Interviewer: How does a nanobody hold on to a surface that mixes aromatic and aliphatic side chains with acidic ones? Our target is a GWxTD domain-containing protein from Candidatus Chrysopegis kryptomonas.

The target sequence is: MYSKLKGVDAKRRFLGLFWAKRGGVEFRRKYLDRVQQANEKFTTRFAPGWKTDRGRVYIIYGPPDDVERYPYTENMKPYEIWHYYNLQGGVIFVFGDRTGFGSYELLHSTLVGEVKNQDWMYLLMQR

The starting nanobody is: QVQLQESGGGLVQPGGSLRLSCAASGSTISLNVMGWYRQAPGKQRELVAAIFRRGLTVYADSVKGRFTISRDNAKNTVYLQMNSLKPEDTAVYYCTAQKSGSRIRYWGQGTQVTVSS

Folding the sequences together gives this model.
């Protein structure tokens, strides 16, 4: 397409579109890097990391600012709390492994537009 | 090692109030979640409320609106304000704490709360 353009104004307009796509190229590289990181961090025997709930959040919002990890304890299944201090003034995501097989699900978030379940801890309790 | 000491239990009439306290001592760095469980005779221990260092709280449905959990991070102390107490709240109340990343949950020895006429 670029090689068919004639004249200075046409090339300027094409280069303007090219610069807009350069922003897209950098966005795509950042996205692919996050997908790779999600696969390295969150892949289970059942799904690649990018298909997991933690992978989705990681790819969309980036690495969390802080992670609280609560491995299996007495009568409580494992869970993690991810903190984003600058997103909407500070939000969390709660992921829990209800099956016990390392497949963490998003149970609760304070982010507007995400799932909310104030009783999320009861989903992780074993009788 | 972390030691938890509960206080504030006792006998109270229905509709009354109690405030439980639990102080943590020892190796208290990274006590990110503290909370209360209770166990009535013949029943399994159940979660009453939990509070995380940054203020996230969780409550059992049976105590919502009546109980309030709070914590003082500087004192490593968690509190449970129990209002509008009912006979079914009668139990031994246990303080718990857990460090981030730990498989160990610390337990207090428990404090008896009895709600009866």
């Amino acid at each position: 397409m670029y090689s068919k353009l004639k004249g200075v104004d046409a090339k300027r307009r094409f280069l303007g579109l090219f610069w807009a796509k350069r922003g897209g190229v950098e966005f795509r590289r950042k996205y692919l890097d996050r997908v790779q990181q999600a696969n390295e961090k969150f892949t289970t025997r059942f799904a690649p990391g990018w298909k997991t709930d933690r992978g989705r959040v990681y790819i969309i919002y980036g690495p969390p600012d802080d992670v609280e990890r609560y491995p299996y304890t007495e009568n409580m299944k494992p869970y993690e709390i991810w903190h984003y201090y600058n997103l909407q003034g500070g939000v969390i995501f709660v992921f829990g492994d209800r099956t016990g097989f390392g497949s963490y699900e998003l149970l609760h978030s304070t982010l507007v537009g995400e799932v909310k379940n104030q009783d999320w801890m009861y989903l992780l309790m074993q009788r | 090692q972390v030691q938890l000491q509960e206080s504030g239990g006792g006998l109270v009439q229905p509709g009354g109030s109690l405030r439980l306290s639990c102080a943590a001592s020892g190796s208290t760095i990274s006590l990110n979640v503290m909370g209360w469980y209770r166990q009535a005779p013949g029943k399994q221990r159940e979660l009453v409320a939990a509070i995380f260092r940054r203020g996230l709280t969780v409550y059992a449905d049976s105590v919502k609106g009546r109980f309030t959990i709070s914590r003082d991070n500087a004192k490593n102390t968690v509190y449970l304000q129990m209002n509008s107490l009912k006979p079914e709240d009668t139990a031994v109340y246990y303080c718990t704490a857990q460090k981030s990343g730990s498989r160990i949950r610390y337990w207090g020895q428990g404090t008896q709360v009895t709600v009866s006429s």

Designer: It has to cover the greasy parts without stranding charges away from water. The structures and binding effects here are computed, and would need experiments to confirm them. Numbering runs sequentially along each chain, and each mutant is compared with the parent, the best design so far.

Interviewer: The binder's Val33 in CDR1 and Gln98 in CDR3 both rest on target Tyr70. Is predicted binding lower or higher after V33L+Q98R?

Designer: Much lower, with no reliable binding pose. Two larger side chains may crowd that tyrosine, though either could be responsible.

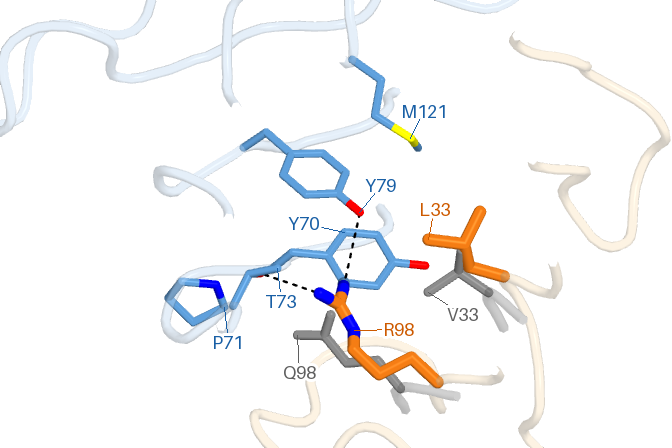
V33L+Q98R near target Tyr70 and Pro71, with old side chains gray, new ones orange and target residues blue. The close-ups each come from a single predicted structure, whose polar contacts are dashed; only those that persist from model to model count as bonds in the text.

Interviewer: In CDR2, Arg54 lies against target His83 and Tyr85, hydrogen-bonding to the latter. CDR3's Arg105 grazes target Thr73 and Met76. Does R54K+R105D improve predicted binding, or is it a liability?

Designer: It's a serious liability, leaving the pose uncertain. Lysine keeps the charge but lacks arginine's flat guanidinium, which may matter against rings. The charge reversal at 105 could also contribute.

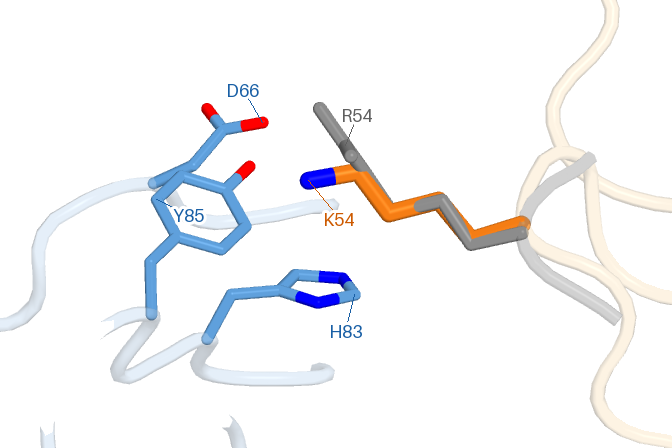
R54K, overlaid on the parent's pose, near target Asp66, His83 and Tyr85.

Interviewer: Would R54E+Y59I hurt the grip? It replaces that same arginine and CDR2's Tyr59, which brushes target Asp119 and Tyr122.

Designer: Yes, predicted binding weakens sharply, and no convincing complex emerges. Glutamate may be repelled by nearby target Asp66 and Glu68, although its effect isn't isolated.

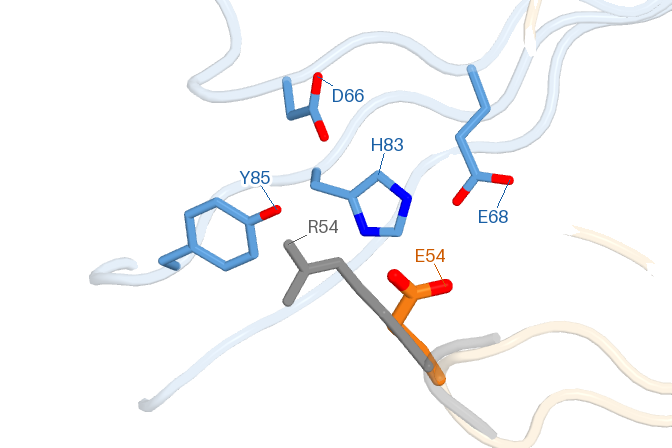
R54E near target Asp66, Glu68, His83 and Tyr85.

Interviewer: CDR2's Phe52 nestles among target Tyr70, Tyr79, Ile81, Trp120 and Met121, while CDR3's Arg103 leans on target Pro71. Is F52L+R103S predicted to strengthen or weaken binding?

Designer: To weaken it greatly, with no trustworthy placement. Leucine may fill that aromatic pocket poorly, but Ser103 shares the suspicion.

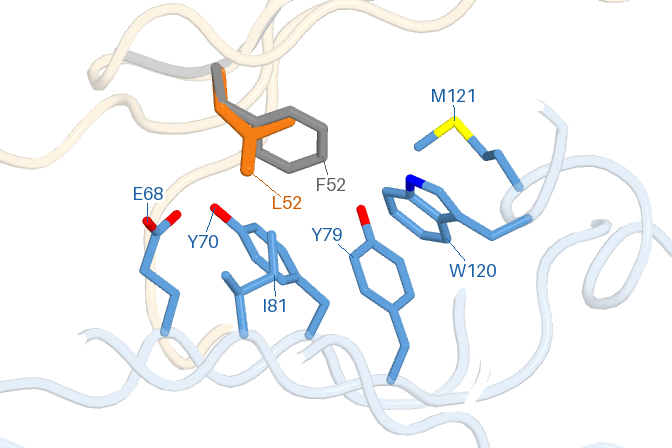
F52L, overlaid on the parent's pose, among target Tyr70, Tyr79, Ile81 and Trp120.

Interviewer: Also in CDR2, Leu56 contacts target Ile92 and Trp120, and Val58 contacts target Trp120 and Met121. Should I prioritize L56M+V58M?

Designer: No, predicted binding falls steeply and the docking is unresolved. Methionines are still hydrophobic, but their flexibility may make the packing less well defined.

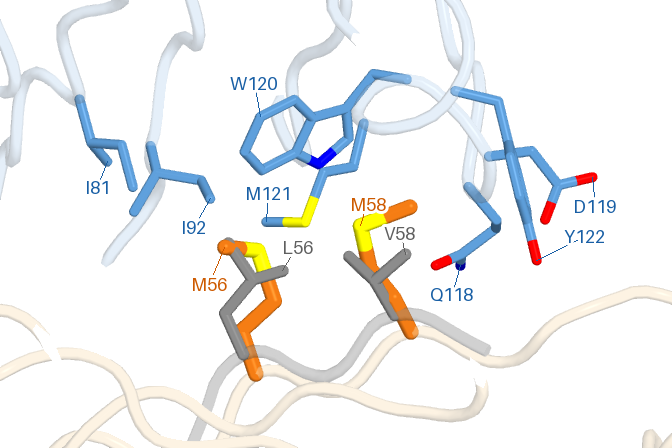
L56M+V58M near target Ile92, Trp120 and Met121.

Interviewer: Does Q98R+R103D leave affinity intact? Those binder positions meet target Tyr70 and Pro71, respectively.

Designer: No, predicted affinity drops heavily, without a dependable pose. Both mutants carrying Arg98 fare badly, which makes it suspect, though an acid at 103 may also suit this acidic region poorly.

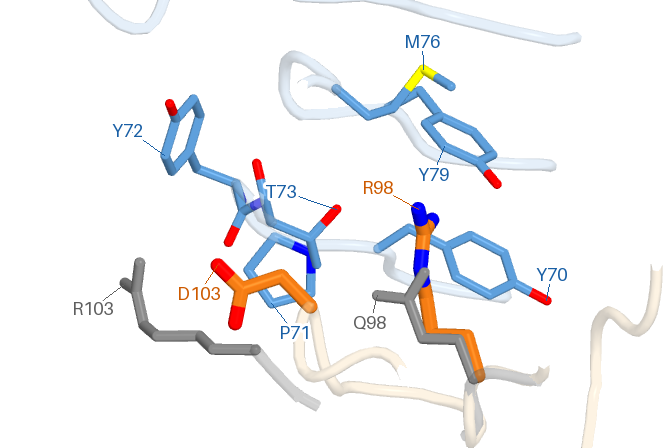
Q98R+R103D, overlaid on the parent's pose, near target Tyr70 and Pro71.

Interviewer: In CDR3, Ser100 skims target Glu68, Arg69 and Tyr70, and Gly101 makes a backbone-to-backbone hydrogen bond with that Arg69. Is binding lower or higher after S100F+G101F?

Designer: Far lower in the prediction, which settles on no clear complex. Adjacent rings may be too bulky, or the loop may need glycine's flexibility to make that bond.

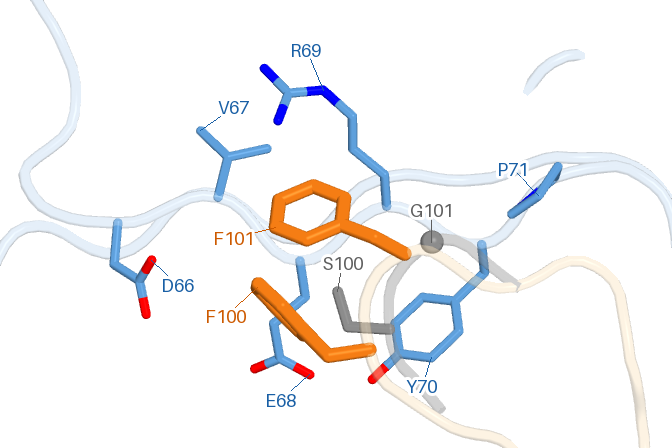
S100F+G101F, overlaid on the parent's pose, beside target Glu68, Arg69 and Tyr70.

Interviewer: F52W+L56A changes the pocket phenylalanine and the leucine on target Ile92 and Trp120. Improvement or liability?

Designer: A major predicted liability, with the pose in doubt. Tryptophan may overfill the pocket, while alanine probably gives up hydrophobic contact.

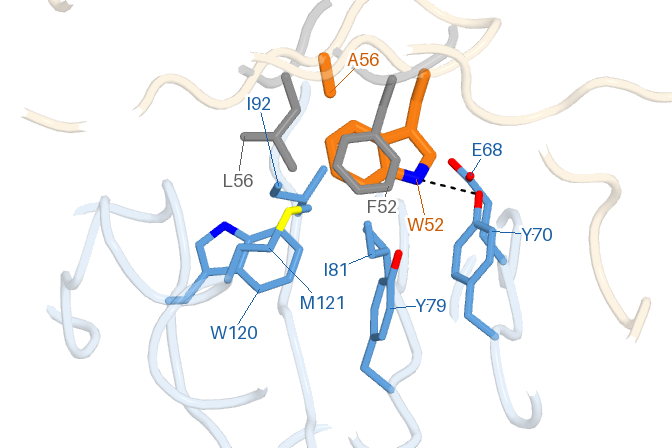
F52W+L56A near target Tyr70, Ile81, Ile92 and Trp120.

Interviewer: CDR3's Ser102 lightly touches target Pro71 and Thr73, much as Tyr59 touches target Asp119 and Tyr122. Would Y59V+S102T hurt the grip?

Designer: No, binding should hold steady. Val59 just reaches Asp119 and Thr102 just reaches Pro71, so both positions look peripheral. The parent stays.

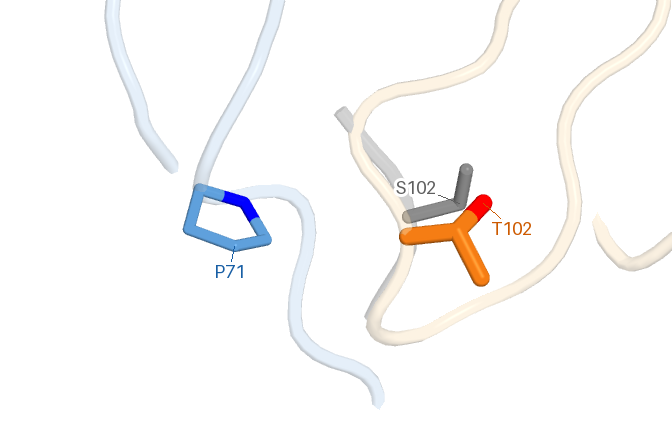
S102T beside target Pro71.

Interviewer: F52V+Y59K alters the pocket residue and that lightly touching tyrosine. Is it predicted to strengthen or weaken binding?

Designer: To weaken it severely, with no credible pose. Since position 59 accepts valine, I suspect an underfilled pocket, although lysine isn't cleared.

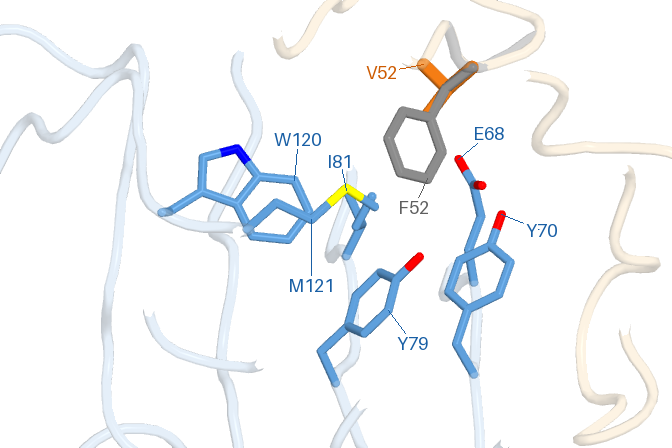
F52V, overlaid on the parent's pose, among target Tyr70, Tyr79, Ile81 and Trp120.

Interviewer: Should I prioritize F52L+S100I, changing the pocket ring and the serine near target Glu68?

Designer: No, predicted binding falls a long way and placement is unreliable. Leu52 now fares badly with two different partners, which points toward the missing ring.

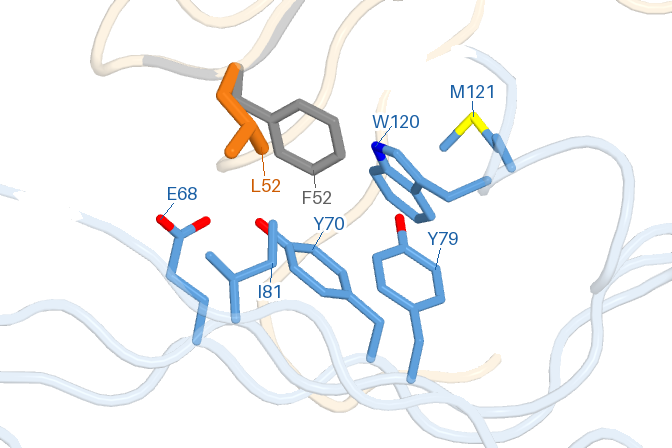
F52L, overlaid on the parent's pose, near target Glu68, Tyr70 and Trp120.

Interviewer: F52Y+S102W adds a hydroxyl to that ring and enlarges the serine by target Pro71. Is affinity intact?

Designer: No, computed affinity plunges, and the complex is ill defined. The pocket may have no room for a hydroxyl, or Trp102 may disrupt CDR3.

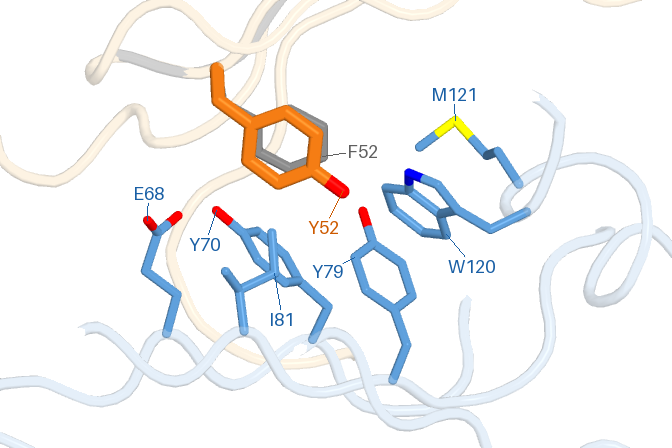
F52Y, overlaid on the parent's pose, among target Tyr70, Tyr79, Ile81 and Trp120.

Interviewer: CDR3's Lys99 only grazes target Tyr70, and Ser102 grazes target Pro71 and Thr73. Is predicted binding lower or higher after K99R+S102A?

Designer: Neither; essentially the same. Arg99 and Ala102 remain marginal contacts, suggesting little rests on them. Binder Ser100 settles against target Glu68 without evident benefit, so the parent stays.

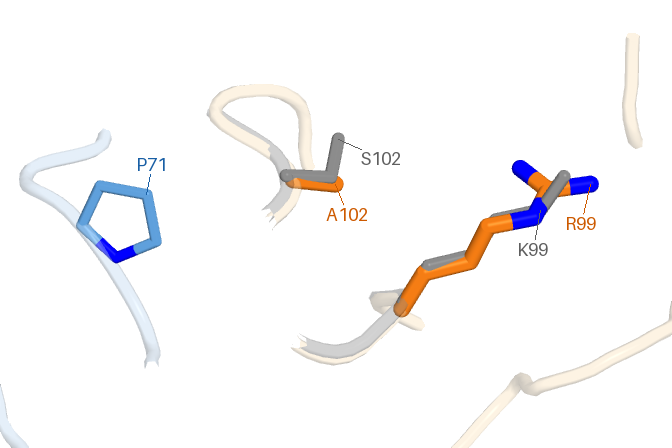
S102A, from K99R+S102A, beside target Pro71.

Interviewer: CDR1's Asn32 presses on target Tyr70, and Arg103 on target Pro71. Does N32G+R103T improve binding, or is it a liability?

Designer: It improves predicted binding and becomes the parent. Gly32 only brushes target Glu68 and Tyr70, while Thr103 keeps the Pro71 contact. Smaller residues may let the loops seat more easily, but the contacts don't explain the gain or say which change earns it.

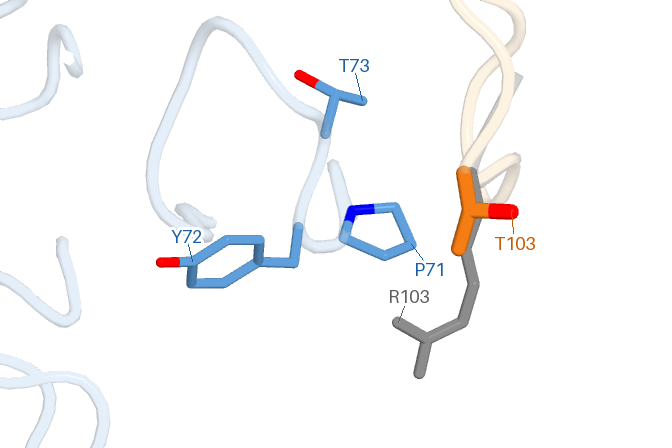
R103T near target Pro71, Tyr72 and Thr73.

Interviewer: Would G32S+R105D hurt this parent's grip? Besides that glycine, it replaces the arginine skimming target Thr73, Asn75 and Met76.

Designer: Yes, predicted binding weakens, so the parent stays. Yet Ser32 hydrogen-bonds to target Glu68 and Tyr70, and Asp105 to target Thr73 and Asn75. Those bonds may not repay the cost of shedding water, or Asp105 may dislike nearby target Glu74.

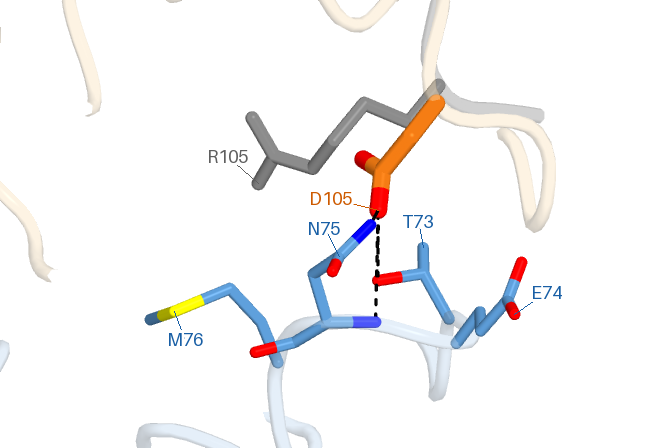
R105D near target Thr73, Glu74, Asn75 and Met76.

Interviewer: Val58 sits on target Trp120 and Met121, and Ser100 skims target Glu68, Arg69 and Tyr70. Is V58F+S100V predicted to strengthen or weaken binding?

Designer: To strengthen it, making this the parent. Phe58 spreads over target Asp119, Met121, Tyr122 and Met125, and Val100 rests against target Glu68 and Tyr70. Binder Val33 and Asp61 gain backbone hydrogen bonds with target Tyr70 and Tyr122, respectively, while binder Arg54 loses a salt bridge to target Asp66. A rigid ring and a compact branched side chain plausibly fit snugly, but neither gets sole credit.

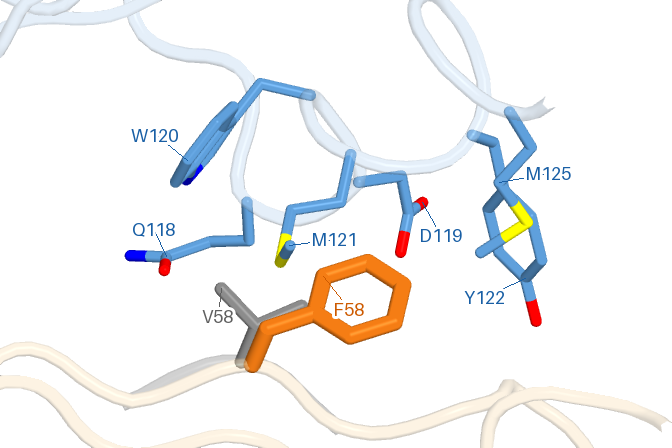
V58F near target Asp119, Met121, Tyr122 and Met125.

Interviewer: Which design is best overall?

Designer: The one carrying N32G+V58F+S100V+R103T. It is predicted to bind far better than the start, with a confidently modelled interface.

Its sequence is: QVQLQESGGGLVQPGGSLRLSCAASGSTISLGVMGWYRQAPGKQRELVAAIFRRGLTFYADSVKGRFTISRDNAKNTVYLQMNSLKPEDTAVYYCTAQKVGSTIRYWGQGTQVTVSS

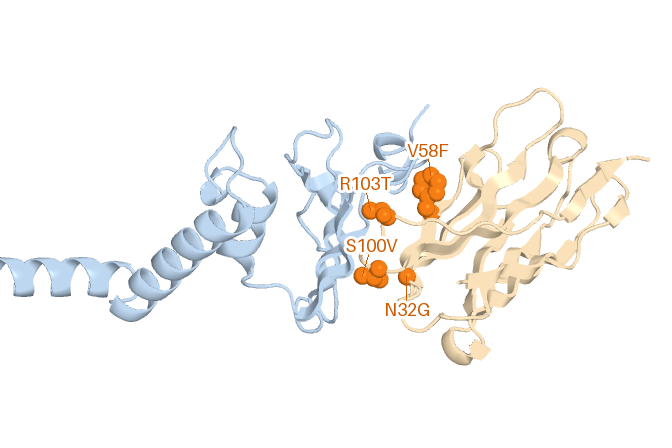
The final complex, with the target pale blue, the binder pale orange and changed side chains as orange spheres.

Interviewer: So what does this target want from a binder?

Designer: The predictions favor Phe52 in the pocket formed by target Tyr70, Tyr79, Ile81 and Trp120, with Leu56 on target Ile92 and Arg54 against target His83 and Tyr85. They favor an aromatic ring at 58, joining binder Leu47 and Ala50 over the helix bearing target Met121, where binder Lys64 pairs with target Asp119.

Along the target's Glu68 to Pro71 stretch, they favor modestly sized binder residues: Gly32, Val33, Gln98, Val100, Gly101 and Thr103. Positions 59, 99 and 102 tolerate some substitution. The predictions argue against replacing Phe52 or Arg54, crowding target Tyr70, or adding acids at 103 or 105, even where new hydrogen bonds appear. Because the changes come in pairs, each single-position preference remains an inference.